# A Helical Minibinder Against an RlpA Family Protein

A tryptophan projects from a helix near the start of the target, a septal ring lytic transglycosylase RlpA family protein from Deinococcus rubellus. Together with neighboring loops rich in arginine and small polar residues, it formed the site for a three-helix binder of 69 residues.

Target sequence: MRLRGWLIAATLLASPTALAVRGQAVYYGGKYNPHTRMTAAHRTLPLGSWVRVSLSNGHSVDVLINDRGPFGNSRRIVDLSRTAAARLGILSKGVTEVDVRVLKYGRTGSVRR

Starting binder: MSLEEEMIAFSQLFDTLSDKQQLELMTEFIEEMTKRGLINIKVSSKDSDKELKSKFAKANDKVWAKVNQ

This is the structural model for those sequences.
Amino acid sequence: MRLRGWLIAATLLASPTALAVRGQAVYYGGKYNPHTRMTAAHRTLPLGSWVRVSLSNGHSVDVLINDRGPFGNSRRIVDLSRTAAARLGILSKGVTEVDVRVLKYGRTGSVRR
Amino acid sequence: MSLEEEMIAFSQLFDTLSDKQQLELMTEFIEEMTKRGLINIKVSSKDSDKELKSKFAKANDKVWAKVNQ
């Protein structure tokens, strides 16, 4: 299959759990989930995915992708629940540089029961 | 390459791109997946950026649902 130029440019994706994407984190109140308050929004990952969001100082949180966004500029790659942002220690910092690494891809786009 | 591998590759690439490149890739993604019959979403040159982003989110979710069938 010939994919459009977007897949040709995706050069080293043989191990999807091996790569971290660098960008900015923001935060909001978060979307309700009955099992955890450690949640985030992401533009493309399947709902139900778990990601590790890390600061350069080594602090990190693991969050469930249960929502879509952030919708703004492309540098903002994850939008944390307020609980997750507090745990990560970024409430006073606002927009913060992070690495996002996928721990597990969600199935069917639904949050686990 | 499986559809799942394609979607993972797309997701990783997408987050590295500029605003303009992301909008272009949203259109390409929707058109390609519609051409494959995986979704049925029309993109227009008259779509605002907001409308395109909404269509893209819908398209992306629908294709992920197909991955798990």

All structures were computed, and every effect described reflects a prediction of interface quality, not a measurement.

At the start, the binder's F10, L13, L25 and M33 gathered around that tryptophan, W6, while other residues reached the target's loops at R43, T44, R68 and S74. Each variant was built on, and compared with, the best design so far. Changes always refer to the binder.

## 1. Q12E+Q22R

Q12, in the first helix, lay against the target's L13, and Q22, in the second, against its S74. With both changed, predicted binding declined sharply. No reliable bound arrangement emerged, so contacts cannot explain the result, although an arginine placed near the target's R43 might be repelled.

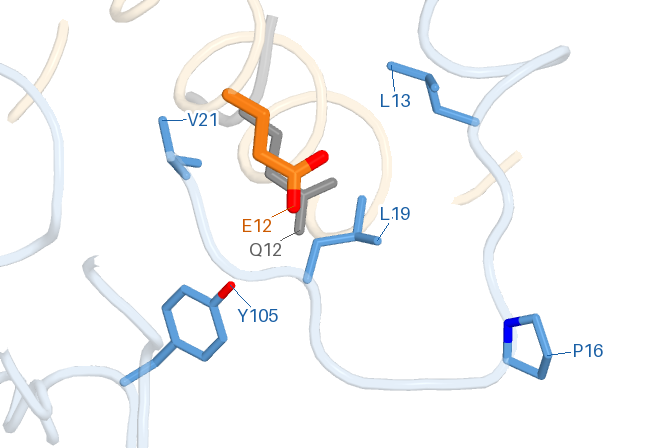
Q12E with target L13, P16, L19, V21 and Y105; in close-ups the old side chain is gray, the new one orange and target residues blue. Dashes in these pictures mark polar contacts in a single prediction; the description keeps to bonds found in a majority of the models.

## 2. Q12E+F29M

Q12 again started beside target L13, while F29, in the second helix, grazed target W6. This variant showed poorer predicted binding. E12 only brushed the target's P16 and Y105, and M29 stayed at the fringe of W6. A charge may suit this largely nonpolar patch badly, but Q12E was never tested alone.

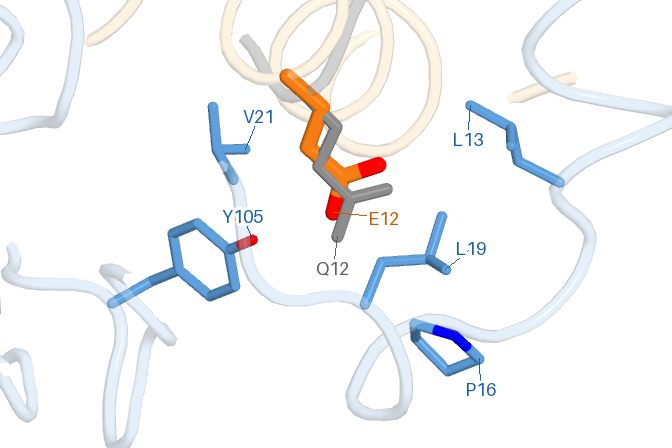
Q12E with target L13, P16, L19, V21 and Y105.

## 3. Q22D

Q22 rested against target S74. Carrying Q22D, the modelled complex appeared more stable than the starting one. The aspartate formed a salt bridge with target R43, a likely source of the gain. Binder M26 also reached target F71, while Q12 loosened from target L13. Q22D was carried forward.

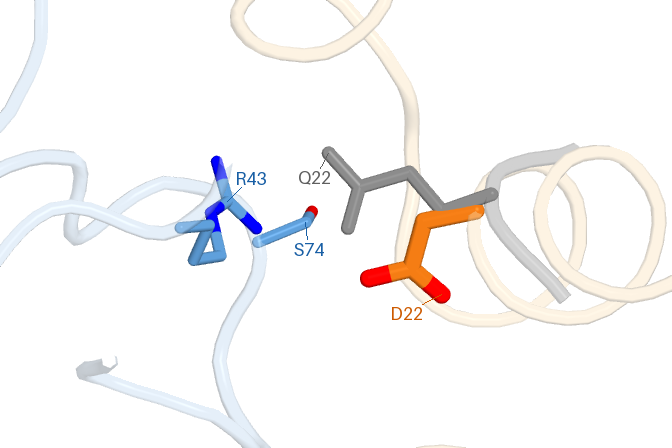
Q22D with target R43 and S74.

## 4. D22Q+E28N

D22 held the bridge to target R43, and E28, further along the second helix, touched target L3. The pair was a loser for predicted binding. Q22 returned to S74, N28 still touched L3, and binder D19 lost contact with target N73. The missing bridge is a plausible cause, though E28N may have contributed.

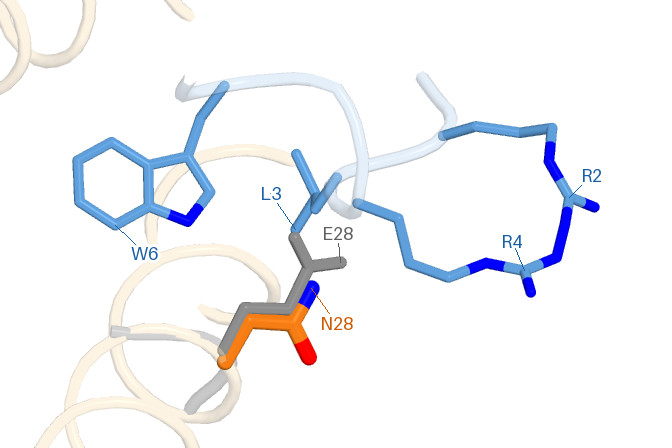
E28N with target R2, L3, R4 and W6.

## 5. F56V

F56, in the third helix, leaned on target T44. For predicted binding, F56V was severely harmful. Valine made no lasting contact with the target, and a new contact between binder M1 and target A10 did not compensate. The small, branched side chain probably could not span the space that the ring had filled.

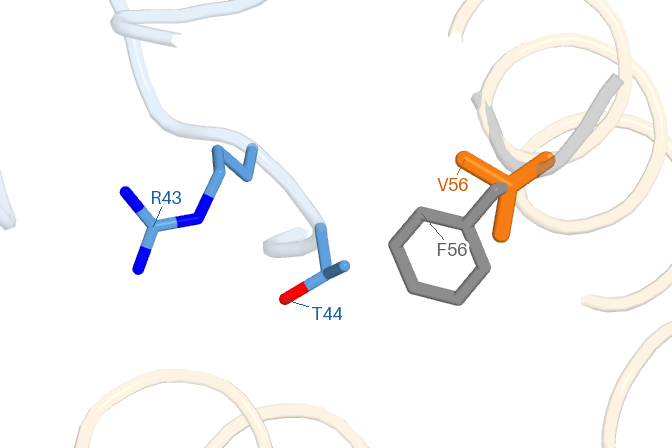
F56V with target R43 and T44.

## 6. D19Q+M33V

D19, at the start of the second helix, touched target N73 and hydrogen-bonded to S74 through both side chain and backbone. M33 lay against target W6. Changing both brought a steep decline in predicted binding.

Q19 touched S74 without those hydrogen bonds, and V33 left W6, barely reaching L3. The D22 bridge to target R43 and the D15 contact with target I77 also vanished. Glutamine may have been too long, valine too short, or both.

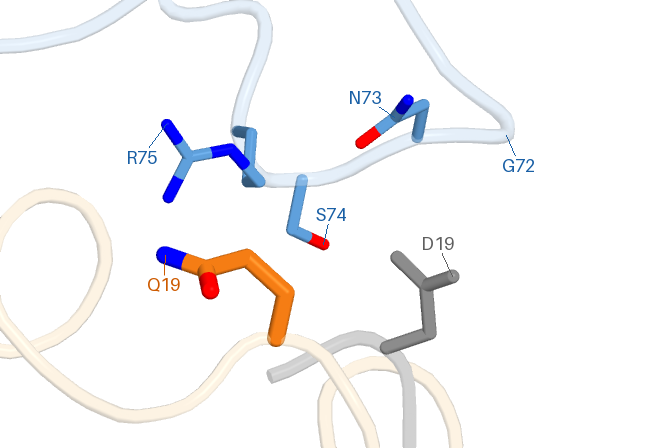
D19Q with target G72, N73, S74 and R75.

## 7. D22Q+A57V

D22 was paired with target R43, and A57, in the third helix, touched target R68. This variant showed better predicted binding. Q22 gave up the bridge for contact with S74, and D19 lost target N73, but V57 now met both R68 and F71.

Because D22Q restored the original residue, A57V was the only difference from the starting design, which this variant also surpassed. Valine's extra methyl groups probably filled a nonpolar gap beside the aromatic ring. The design with Q22 and V57 was carried forward.

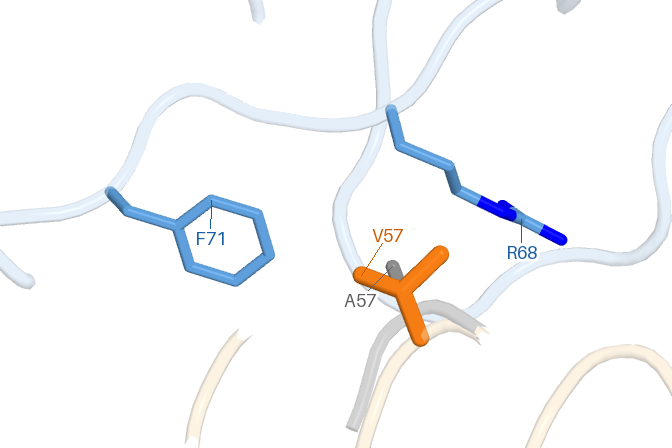
A57V with target R68 and F71.

## 8. N68D

N68, at the end of the third helix, hydrogen-bonded to target R107 and the backbone of G106. With N68D, the modelled complex appeared about as stable as the best design so far. Aspartate still touched R107 but moved its hydrogen bonds to T108, apparently an even exchange.

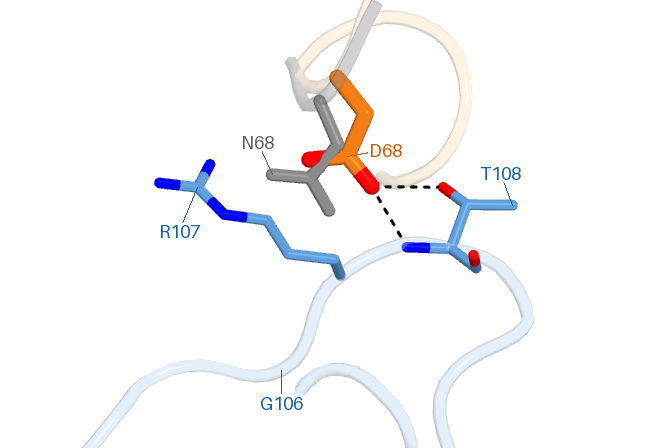
N68D with target G106, R107 and T108.

## 9. F14I+D61E

F14, in the first helix, lay across target R43 and T44, and D61, in the third, formed a salt bridge with target R68. The combination was a heavy loser in the predictions. E61 kept the bridge, but I14 scarcely reached T44, the binder shifted, and M26 left target F71. The loss of the broad ring is the likelier cause, although neither change was isolated.

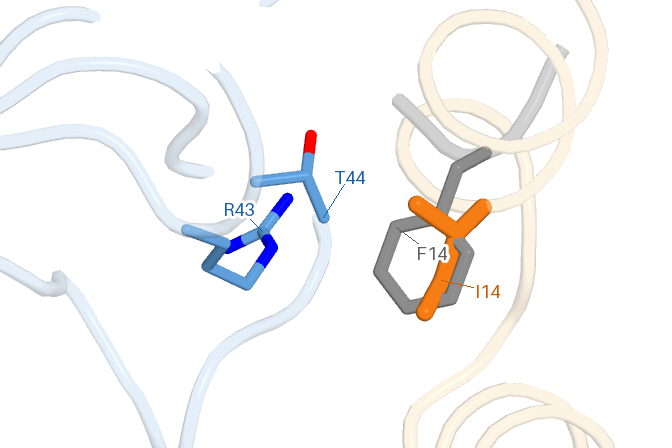
F14I with target R43 and T44.

## 10. Q22L+E32D

In the second helix, Q22 touched target S74 and E32 touched target W6. For predicted binding, these changes were essentially inconsequential. L22 kept the S74 contact, while the shorter D32 only skimmed L3 and W6. Small gains elsewhere, including a hydrogen bond from binder K53 to the backbone of target F71, may have offset any loss.

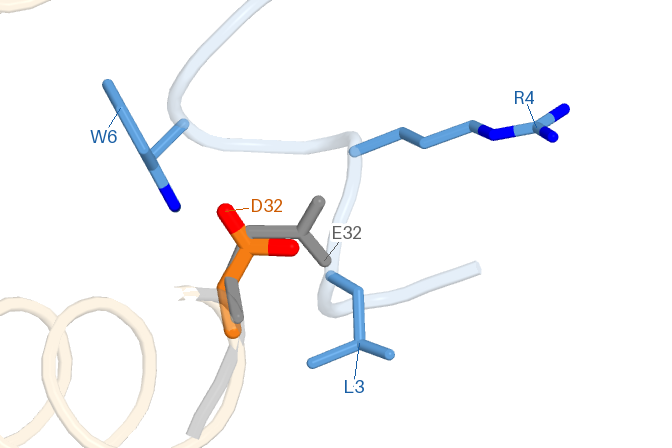
E32D with target L3, R4 and W6.

## 11. S11N+F29Y

S11, in the first helix, hydrogen-bonded to target T44, and F29 lay at the edge of target W6. The predicted outcome of changing both was a large decline. Yet N11 kept the bond and touched L45 as well, while Y29 engaged W6 more fully.

Binder E4 and N68 lost their bonds to target R107, and E32 left W6, but these contacts do not readily explain so large a fall. Crowding by either larger side chain is possible.

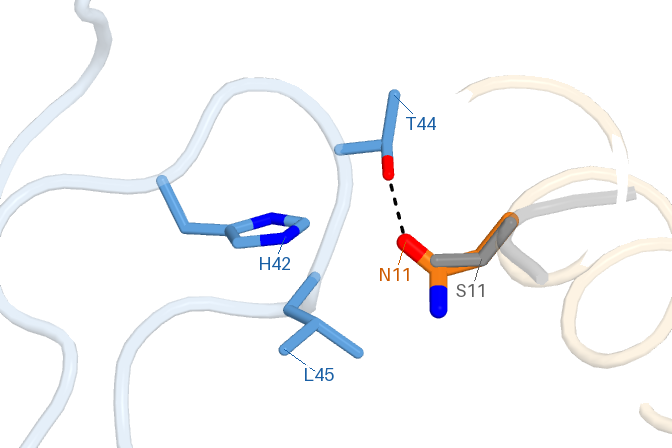
S11N with target H42, T44 and L45.

## 12. E6Q

E6, in the first helix, made only glancing contact with target W6 and L7. The E6Q variant showed about the same predicted binding. Glutamine settled against L7, suggesting that this peripheral position did not need a charge.

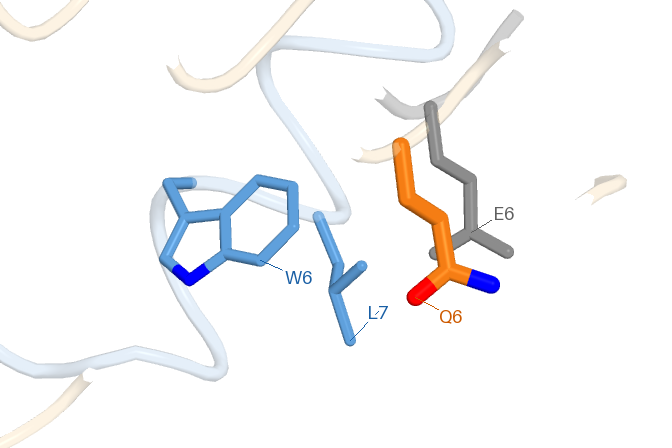
E6Q with target W6 and L7.

## 13. E31K

E31, in the second helix, formed a salt bridge with target R4. Carrying E31K, the computed complex appeared roughly as stable as before. Lysine found no steady partner, and binder N68 lost its hydrogen bonds to target G106 and R107. The bridge was probably worth little, as is common for ion pairs exposed to water.

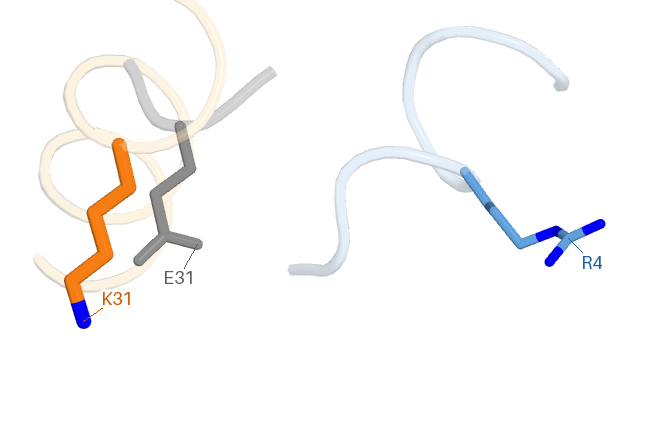
E31K with target R4.

## 14. E31Y+N68D

E31 was paired with target R4, and N68 was bonded to target G106 and R107. Together the changes were neutral for predicted binding. Y31 made no persistent contact, while D68 touched R107 and bonded to the backbone of T108. Both positions again seemed permissive.

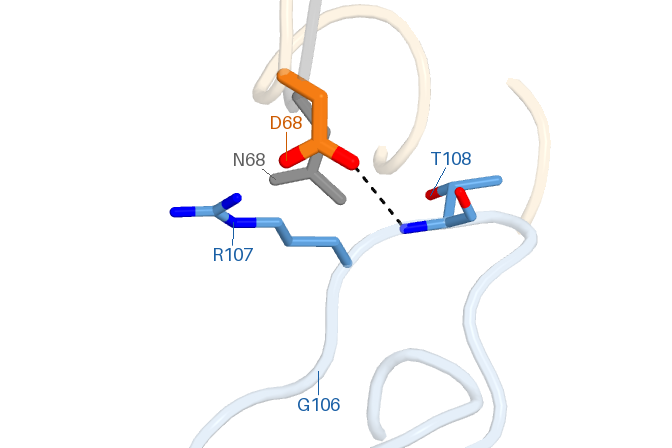
N68D with target G106, R107 and T108.

## 15. Q12I+D19N

Q12 now only brushed target L13, A18, L19 and Y105, while D19 held its hydrogen bonds to target S74. For predicted binding, the pair made little difference. I12 rested on L13, and N19 preserved the S74 bonds and added one to the backbone of G72. Asparagine matches aspartate in length, whereas the glutamine of variant 6 is longer, so reach may matter more here than charge.

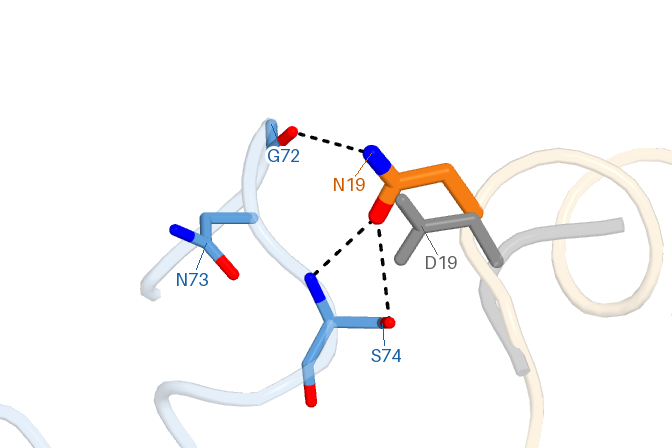
D19N with target G72, N73 and S74.

## 16. A9L+D61S

Binder A9, in the first helix, touched target A10, and D61 bridged to target R68. With both replaced, predicted binding fell steeply. L9 reached target A10 and L13, but S61 hardly touched R68, and binder N60 lost its hydrogen bond to the backbone of T44. A loosened third helix would explain the fall, though leucine's bulk could also be responsible.

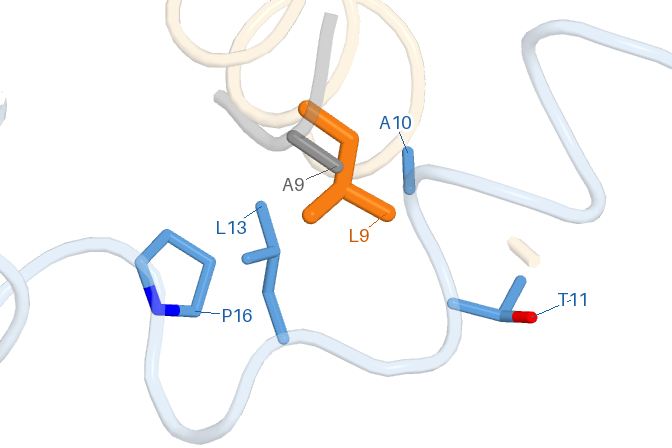
A9L with target A10, T11, L13 and P16.

## 17. E4K

E4, early in the first helix, formed a salt bridge with target R107. The E4K variant showed essentially unchanged predicted binding. Lysine had no stable contact, and binder N68 also lost its bond to R107, suggesting that this arginine contributed little.

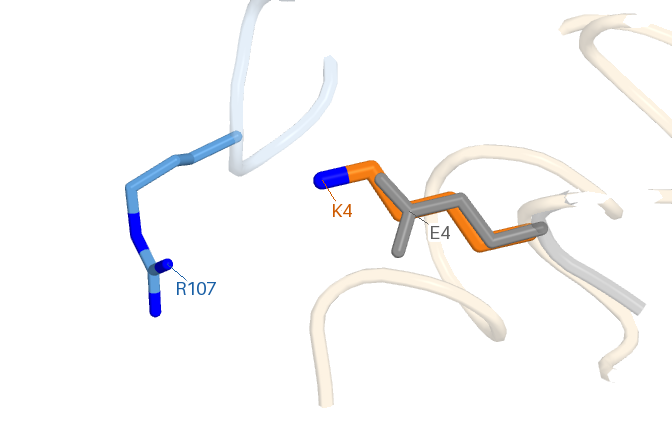
E4K with target R107.

## 18. L25I

L25, in the second helix, lay against target W6. Carrying L25I, the modelled complex appeared as stable as the best design so far. Isoleucine kept the contact, although binder E32 slipped off W6. A nonpolar side chain of equal size apparently served as well.

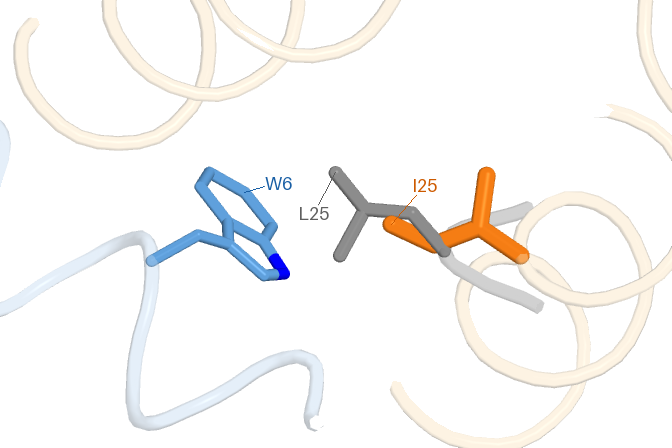
L25I with target W6.

## What the target asks of a binder

The best design overall was variant 7, which differed from the start only by A57V and had a confidently predicted interface.

Final binder: MSLEEEMIAFSQLFDTLSDKQQLELMTEFIEEMTKRGLINIKVSSKDSDKELKSKFVKANDKVWAKVNQ

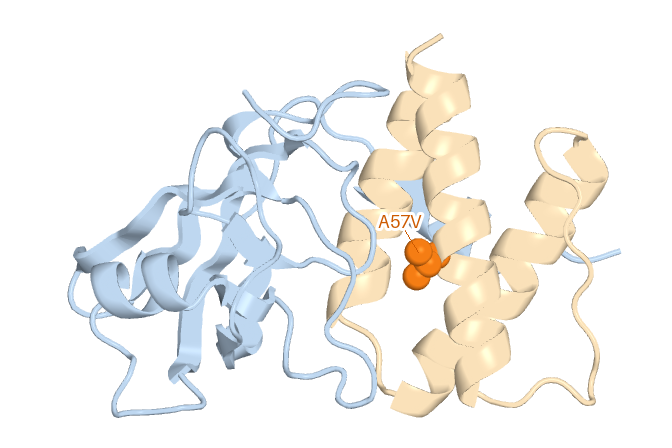
The final complex, with the target pale blue, the binder pale orange and the side chain that differs from the start as orange spheres.

The predictions favored a large ring at binder position 56, and probably at 14, against the target's R43 and T44 loop, with valine at 57 beside R68 and F71. The binder's S11, D15, N60 and W64 supplied hydrogen bonds to that loop, though the last three were never varied. Around target W6, the final model retained the nonpolar F10, L13, L25 and M33, and isoleucine was acceptable at 25.

Paired changes suggested, less firmly, a short hydrogen-bonding residue at 19 for target S74 and an acid at 61 for target R68. Aspartate at 22 improved predicted binding but was never combined with V57. The salt bridges from 4 and 31 appeared dispensable, and positions 6, 32 and 68 tolerated conservative changes.

The clearest thing to avoid was shrinking F56 to valine. The predictions also counselled caution, from paired changes only, with smaller residues at 14, 33 and 61, larger ones at 9, 11 and 19, glutamate at 12, arginine at 22, and the replacement of F29.